User: A methionine sits in a proline-rich loop of my target, the endoribonuclease YbeY from Gammaproteobacteria. How does a 92-residue minibinder meet this site?

Target sequence: MTITIDLQIATDQSVPAAAQFQQWAEAALAELDEDAELTIRLVDTAESAELNEDYRGKSGPTNVLSFPFESPVPMTPVLLGDLVICSQVVLDEANTQGKAAEDHWAHMVVHGCLHLLGYDHLQDDEAEHMEALEISILQKLKINNPYIEQGPVK

Starting binder: SKYNYKLLQMTKFLRKLKRALKEMPDDGDVDEERIEKIKEAAKEYREIIKKMDKDDELVQKIIEIMEEIDELFEELGENGGPGSSSSKRAHQ

Predicted structure:
């Protein structure tokens, strides 16, 4: 199984290395039995806010938006969809929550990848199940459980 | 606009569809069921595009890709090998 990432850097801010995004996506997608690809687009607050309003009806930027793709024909590699991650929001949240920026980046990628896998389509949208998967994946990446009270929530 | 993610994803899918058609075996191992599914998907996307602004750059790009796919379908029809399961030829 090969995971191919189209990494699009649309921000001037410092972002993790491409190899880190590869590592995080591979960990989140480890259960796939087929080759897959996704786009990860890193953006500033203006683009994030526009997309958040256009697709979710909410004001302001957000940390990650997931755009799953539903293919009308089975194809390999599987086109999973797109993640749009706002670098400024990730940095702000990491600082507020007392987390290493790299750890929070990893969490956003893992979280987004699980959404691209379509867990809502499995009729299991319970927060506990998805959180358990995130915790398990992040622990394999040597990242602490992001749902433990280590810092205040904004 | 450049942030229309439905059109962006259609573009990516159609490019993969085109690649799949190019990589199909061109002799007696043609997967007819997969070809028919690809034709249905292309037909659905063609109907969606008819309702959109033809001056949109993403729409124009999609139209170009679909024209290339049509050309590949014609090439596959010309290279349909002996043993094609056309019922019209099976009853001579």
């Amino acid at each position: 199984m090969t995971i191919t990432i189209d990494l699009q850097i649309a921000t001037d801010q410092s972002v993790p290395a491409a190899a880190q995004f590869q590592q995080w996506a591979e960990a989140a997608l480890a259960e796939l039995d087929e080759d897959a690809e996704l786009t990860i687009r890193l953006v500033d607050t203006a683009e994030s806010a526009e997309l958040n309003e256009d697709y979710r009806g909410k004001s302001g930027p957000t940390n990650v938006l997931s755009f799953p793709f539903e293919s009308p024909v089975p194809m390999t590699p599987v086109l999973l969809g797109d993640l749009v991650i706002c670098s400024q929001v990730v940095l702000d949240e990491a600082n507020t929550q007392g987390k290493a920026a790299e750890d929070h980046w990893a969490h956003m990628v893992v979280h987004g990848c699980l959404h691209l896998l379509g867990y809502d389509h499995l009729q299991d949208d319970e927060a506990e199940h998805m959180e358990a998967l995130e915790i398990s994946i992040l622990q394999k990446l040597k990242i602490n459980n992001p749902y433990i009270e280590q810092g205040p929530v904004k | 606009s450049k942030y229309n993610y439905k059109l962006l994803q259609m573009t990516k899918f159609l490019r993969k569809l085109k690649r799949a058609l190019k990589e199909m075996p061109d002799d007696g191992d043609v997967d007819e069921e997969r070809i028919e599914k690809i034709k249905e998907a292309a037909k659905e996307y063609r109907e969606i595009i008819k309702k959109m602004d033809k001056d949109d750059e993403l729409v124009q790009k999609i139209i170009e890709i679909m024209e290339e796919i049509d050309e590949l379908f014609e090439e596959l029809g010309e290279n349909g090998g002996p043993g094609s399961s056309s019922s019209k030829r099976a009853h001579q």

Reply: That methionine, M75, lies against F13, K16 and L17 of the binder's first helix, while K37 and A41 of its second helix touch the same loop. The binder's Q9 and K12 hydrogen-bond to the target's strands, and its Y3 and Y5 reach a target helix around L51. Every structure and binding outcome here is a prediction, with no measured affinity behind it.

User: The first step mutates the binder with F13V and Y45K. What happens?

Reply: Computed binding drops sharply, and no reliable pose emerges. F13 had nestled among the target's F69, P72, V73 and M75, while Y45 only grazed that loop. Valine may be too small there, though the two mutations cannot be separated. The starting design remains the incumbent, the best so far.

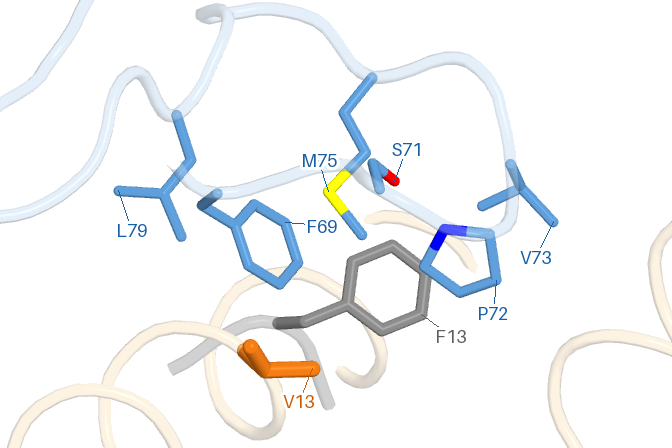
F13V beside the target's F69, P72, V73 and M75, with the old side chain gray, the new one orange and target residues blue. Throughout, dashed lines are the polar contacts of just the one model drawn; the text follows the consensus of the predictions, so the two can differ.

User: What about Y5P with R34Q?

Reply: The modelled interaction gets much stronger, and this becomes the incumbent. Y5 lay against the target's L51, F67, D82 and V84; the compact proline rests on Y55 and F67. The binder's Y3 leaves the target's E47 and E50, settles against R41 and V84, and hydrogen-bonds to D82, which loses its salt bridge to the binder's K12. Proline plausibly makes room for Y3. Position 34 stays peripheral, but its contribution is not isolated.

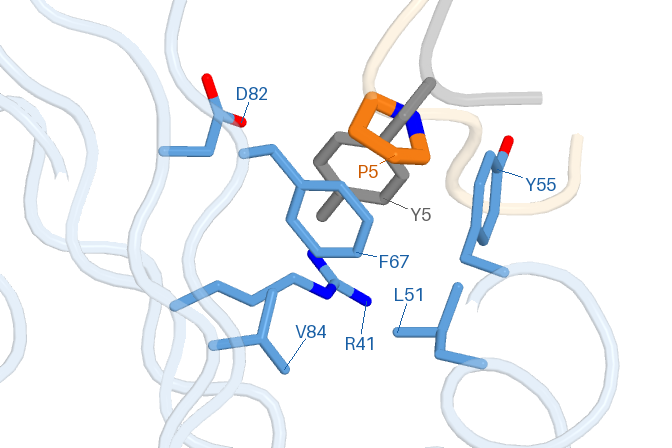
Y5P with the target's L51, Y55, F67, D82 and V84.

User: Keeping those, what do F13H and I38L do?

Reply: They make the modelled interaction much weaker. Histidine keeps most of F13's neighbors, reaches the target's L79 and hydrogen-bonds to S71, but loses V73. Position 38, in the binder's second helix, also loses its faint touch on V73. A smaller, more polar ring may suit this hydrophobic loop poorly.

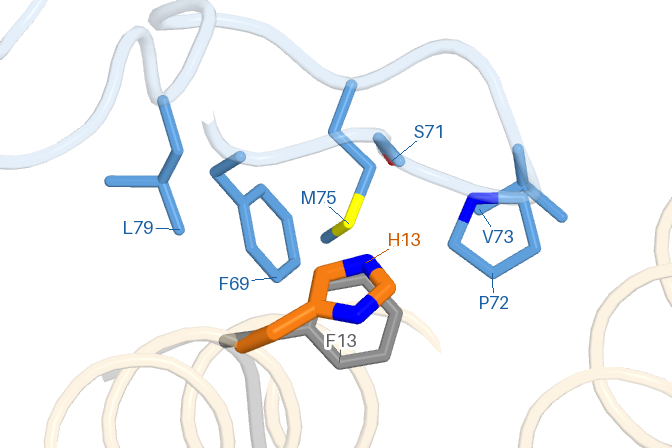
F13H among the target's F69, S71, P72, V73 and M75.

User: And N4L with K16R?

Reply: Computed binding goes down. Binder position 4 skims the target's Y55 either way. Arginine keeps K16's salt bridge to the target's E37 and trades M75 for P77 and L79, with a hydrogen bond to the P77 backbone. These contacts do not clearly explain the loss.

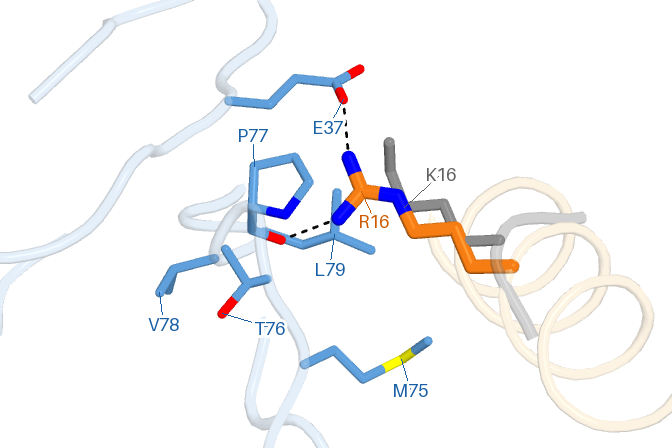
K16R near the target's E37, M75, P77 and L79.

User: How does F13Y fare alone?

Reply: Computed binding is essentially unchanged, so F13 stays. Tyrosine still lies against the target's F69, P72 and M75, adds S71, and hydrogen-bonds to the backbone of V73. The loop seems to accept a hydroxyl on the same six-membered ring without rewarding it.

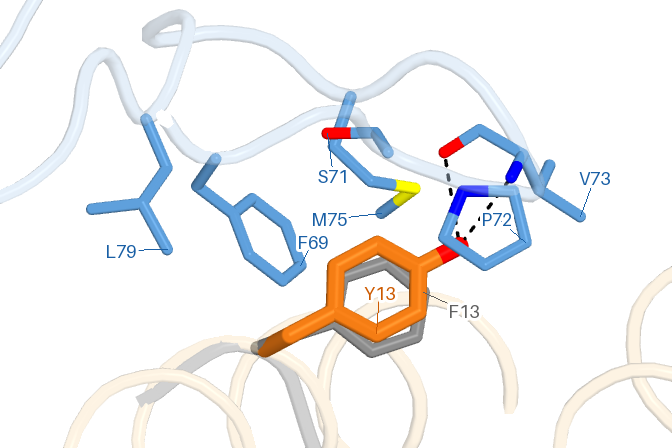
F13Y with the target's F69, S71, P72, V73 and M75.

User: What does Y3E do?

Reply: The modelled interaction weakens greatly. From the binder's N-terminal loop, Y3 covered the target's R41, L51 and V84 and hydrogen-bonded to D82; glutamate makes no lasting contact. It lacks the ring and may be repelled by nearby acids. The binder's K12 also switches its salt bridge from the target's D6 to D82.

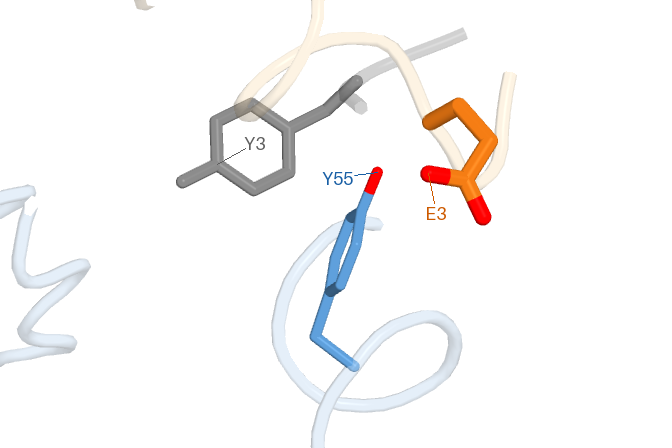
Y3E near the target's Y55, with the old binder superimposed on the new pose.

User: Next, Q9L and K37T?

Reply: Down goes computed binding. Q9 hydrogen-bonded to the target's D82 and F67 backbone. Leucine keeps F69 and touches L79, G81 and D82, but its side chain cannot form those bonds, a likely cost. Binder position 37 still meets the target's V73, while the binder's K12 loses D6.

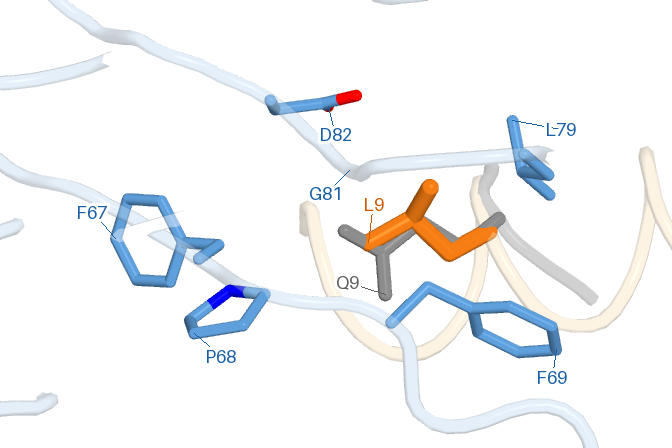
Q9L among the target's F67, F69, L79, G81 and D82.

User: What of K6M with Q9W?

Reply: The modelled interaction becomes far weaker. Binder position 6 loses its marginal contact with the target's Y55. Tryptophan spreads over the target's E37, L38, F69 and L79 and hydrogen-bonds to D82 and the G81 backbone, but Q9's bond to F67 is gone. That particular bond may matter more than extra surface.

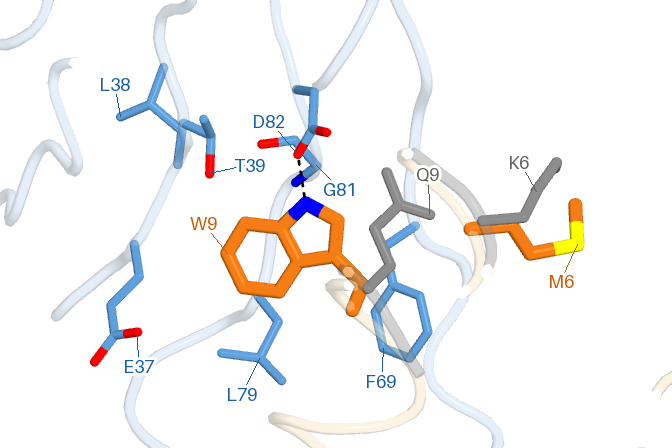
Q9W and K6M, with the target's E37, F69, L79, G81 and D82.

User: And K2R?

Reply: Computed binding holds about level, and the incumbent keeps K2. Near the binder's N-terminus, either positive side chain forms a salt bridge with the target's E50, which probably makes them interchangeable.

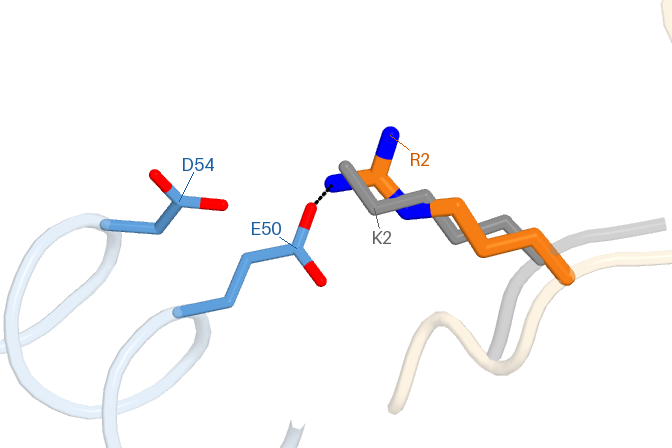
K2R beside the target's E50 and D54.

User: How about Y3M with I38L?

Reply: There is a steep fall in computed binding. Methionine preserves Y3's contacts with the target's R41, L51 and V84 but not the hydrogen bond to D82, and the binder's K12 again moves from D6 to D82. L38 rests on the target's V73. Hydrophobic contact alone may be insufficient at position 3, although I38L could share the cost.

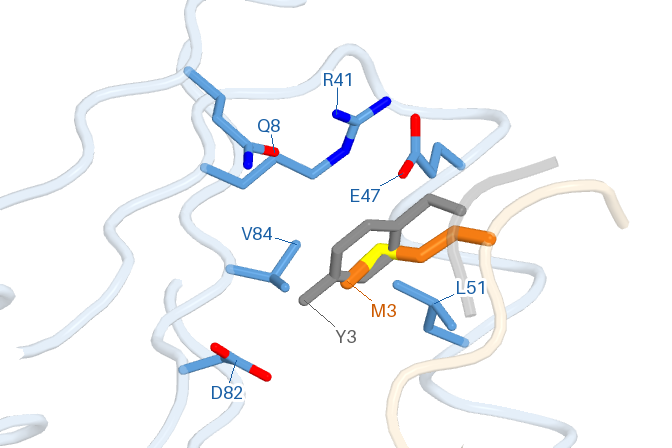
Y3M with the target's R41, L51, D82 and V84.

User: What comes of A41Y?

Reply: The modelled interaction stays much the same, so A41 remains. Alanine, in the binder's second helix, touches the target's P72, and tyrosine extends to F69. The binder's L8 also gains the target's T39, and Q34 and I38 settle on V73, without evident benefit.

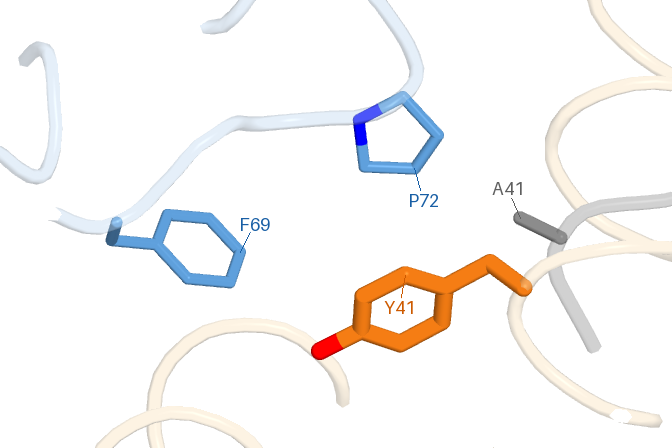
A41Y next to the target's F69 and P72.

User: And Q9R together with K16Y?

Reply: Computed binding plunges, leaving no trustworthy pose to inspect. The pair replaces Q9, which bonded to the target's F67 and D82, and K16, which paired with E37. Arginine may fit poorly and tyrosine lacks the positive charge, so either could be responsible.

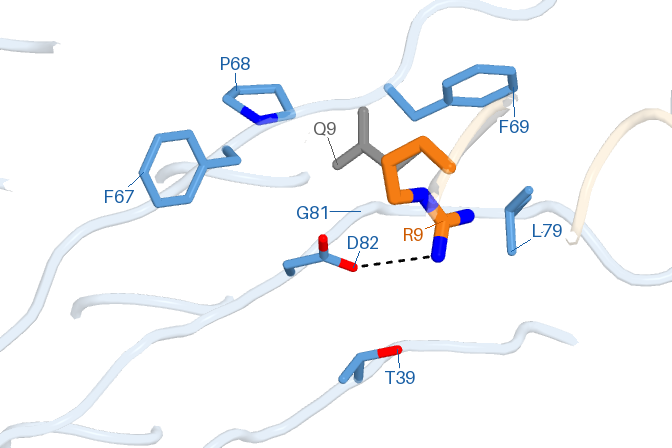
Q9R with the target's F67, F69, G81 and D82.

User: What does K12H do by itself?

Reply: It weakens the modelled interaction severely. K12 formed a salt bridge with the target's D6, hydrogen-bonded to T39 and lay along L79. Histidine only brushes L79. Shorter and mostly uncharged, it probably cannot serve those polar partners.

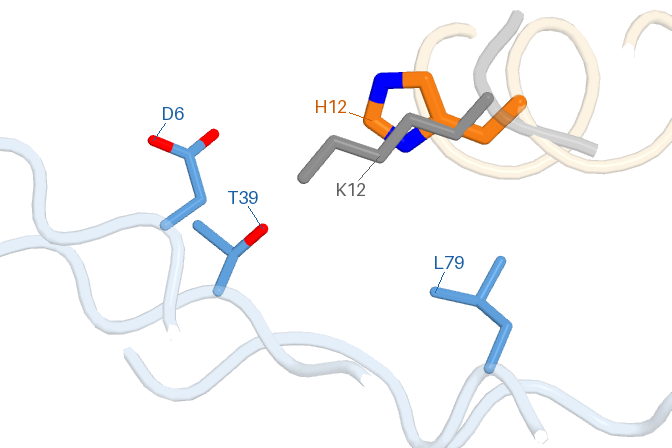
K12H near the target's D6, T39 and L79.

User: Then K2H with Y3D?

Reply: Computed binding declines. Aspartate loses all of Y3's steady contacts. Histidine gives up K2's salt bridge but lies against the target's E47, E50, L51 and Y55 and hydrogen-bonds to D54, while the binder's S1 bonds to E50. This rearrangement may explain why the loss is milder than with Y3E.

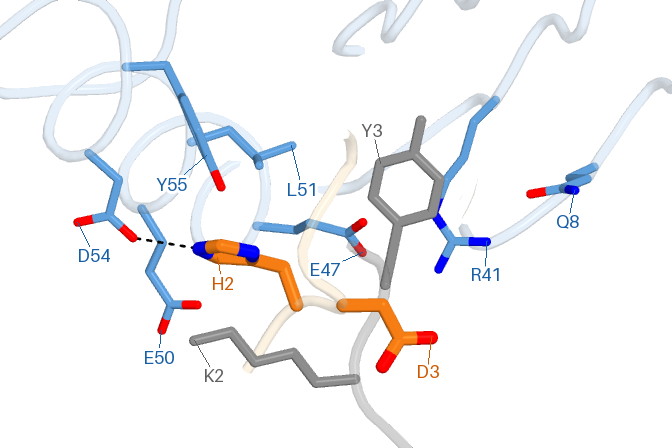
K2H and Y3D with the target's R41, E47, E50, L51, D54 and Y55.

User: What about K2I and K12N?

Reply: The modelled interaction ends up much weaker. I2 has no stable contact, and N12 hardly reaches the target's L79. The salt bridges to the target's E50 and D6 vanish, along with the bond to T39. K12H suggests that losing lysine 12 could be enough to explain this.

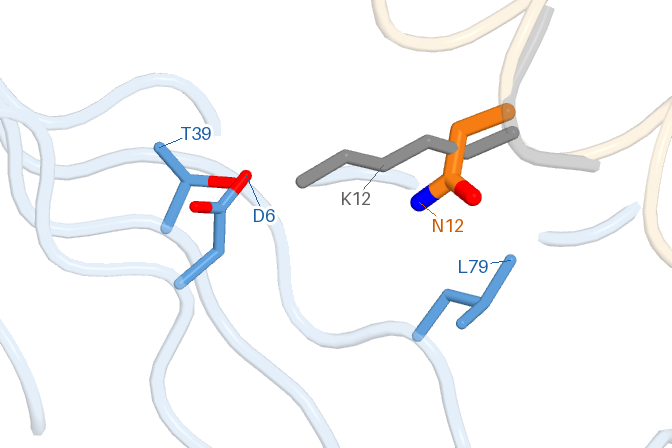
K12N near the target's D6, T39 and L79.

User: And I38M?

Reply: Computed binding goes up, and this design becomes the incumbent. Like isoleucine, methionine only grazes the target's V73, while the binder's K16 regains the hydrogen bond to the target's P77 backbone seen at the start. Any benefit may be indirect, through how the binder's helices sit, since the local contact does not explain it.

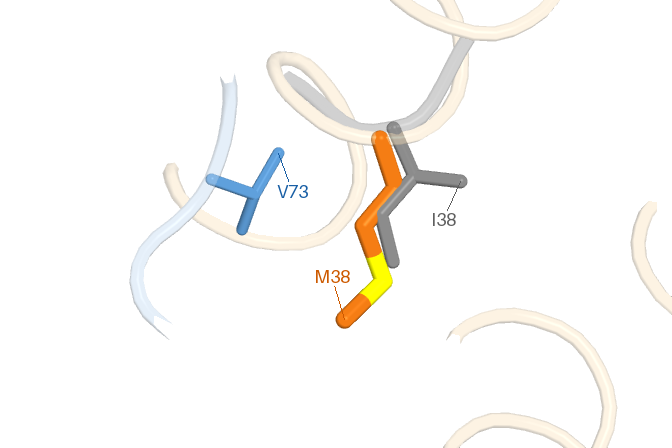
I38M beside the target's V73.

User: On that design, what do Y3W and A20V do?

Reply: They lower computed binding greatly. Tryptophan still covers the target's R41, L51 and V84, but hydrogen-bonds to Q8 instead of D82, and the binder's K12 shifts from D6 to D82. Binder position 20 remains at the fringe of the target's M75. Aromatic character alone seems not to replace tyrosine, though A20V is not tested separately.

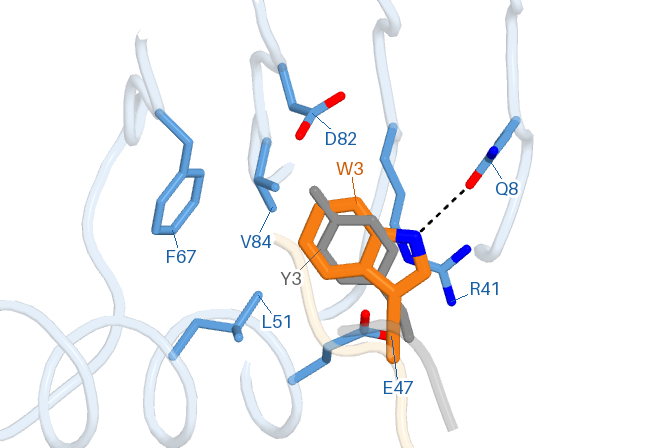
Y3W among the target's Q8, R41, L51, D82 and V84.

User: And Y3I?

Reply: The modelled interaction gets far weaker. Isoleucine abandons Y3's partners and touches only the target's E47. The binder's Q9 loses its bond to the target's D82, K2 moves from E50 to D54, and K12 from D6 to D82. Tyrosine appears to hold the surrounding polar network in place.

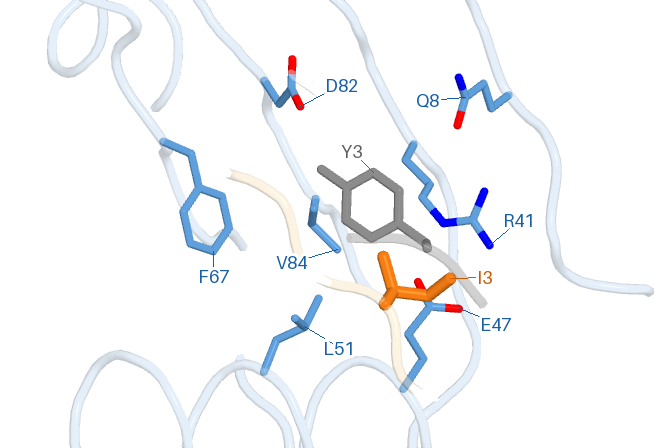
Y3I with the target's R41, E47, L51, D82 and V84.

User: Which design comes out best, and what does this target want?

Reply: The best carries Y5P, R34Q and I38M, with a confidently modelled interface and much stronger predicted binding than the start.

Final binder: SKYNPKLLQMTKFLRKLKRALKEMPDDGDVDEEQIEKMKEAAKEYREIIKKMDKDDELVQKIIEIMEEIDELFEELGENGGPGSSSSKRAHQ

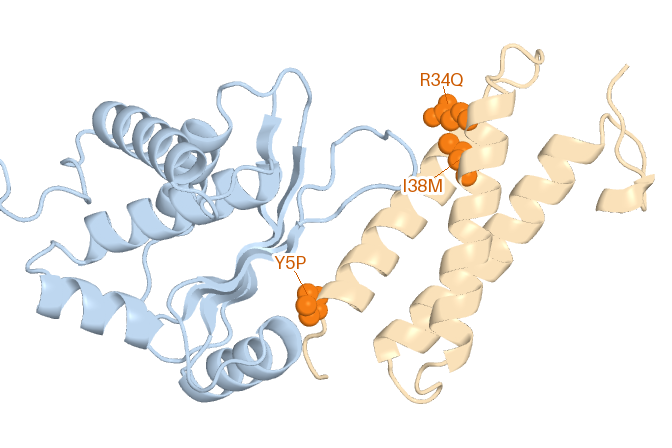
The final complex, with the target pale blue, the binder pale orange and side chains that differ from the start as orange spheres.

The predictions favor tyrosine at binder position 3, with its ring against the target's R41, L51 and V84 and a hydrogen bond to D82. They favor proline at 5, introduced alongside Q34, and methionine at 38. Along the first helix, they favor glutamine at 9 for the target's F67 backbone and D82, lysine at 12 for D6 and T39, and phenylalanine or tyrosine at 13 for the loop from F69 to M75. Lysine at 16 pairs with the target's E37, though it is never varied alone, and lysine or arginine at 2 serves E50.

They argue against replacing Y3 or shortening and neutralizing K12. From paired mutations, they also caution against leucine, tryptophan or arginine at 9 and valine or histidine at 13. Added contact, as at binder position 41, does not by itself raise predicted binding.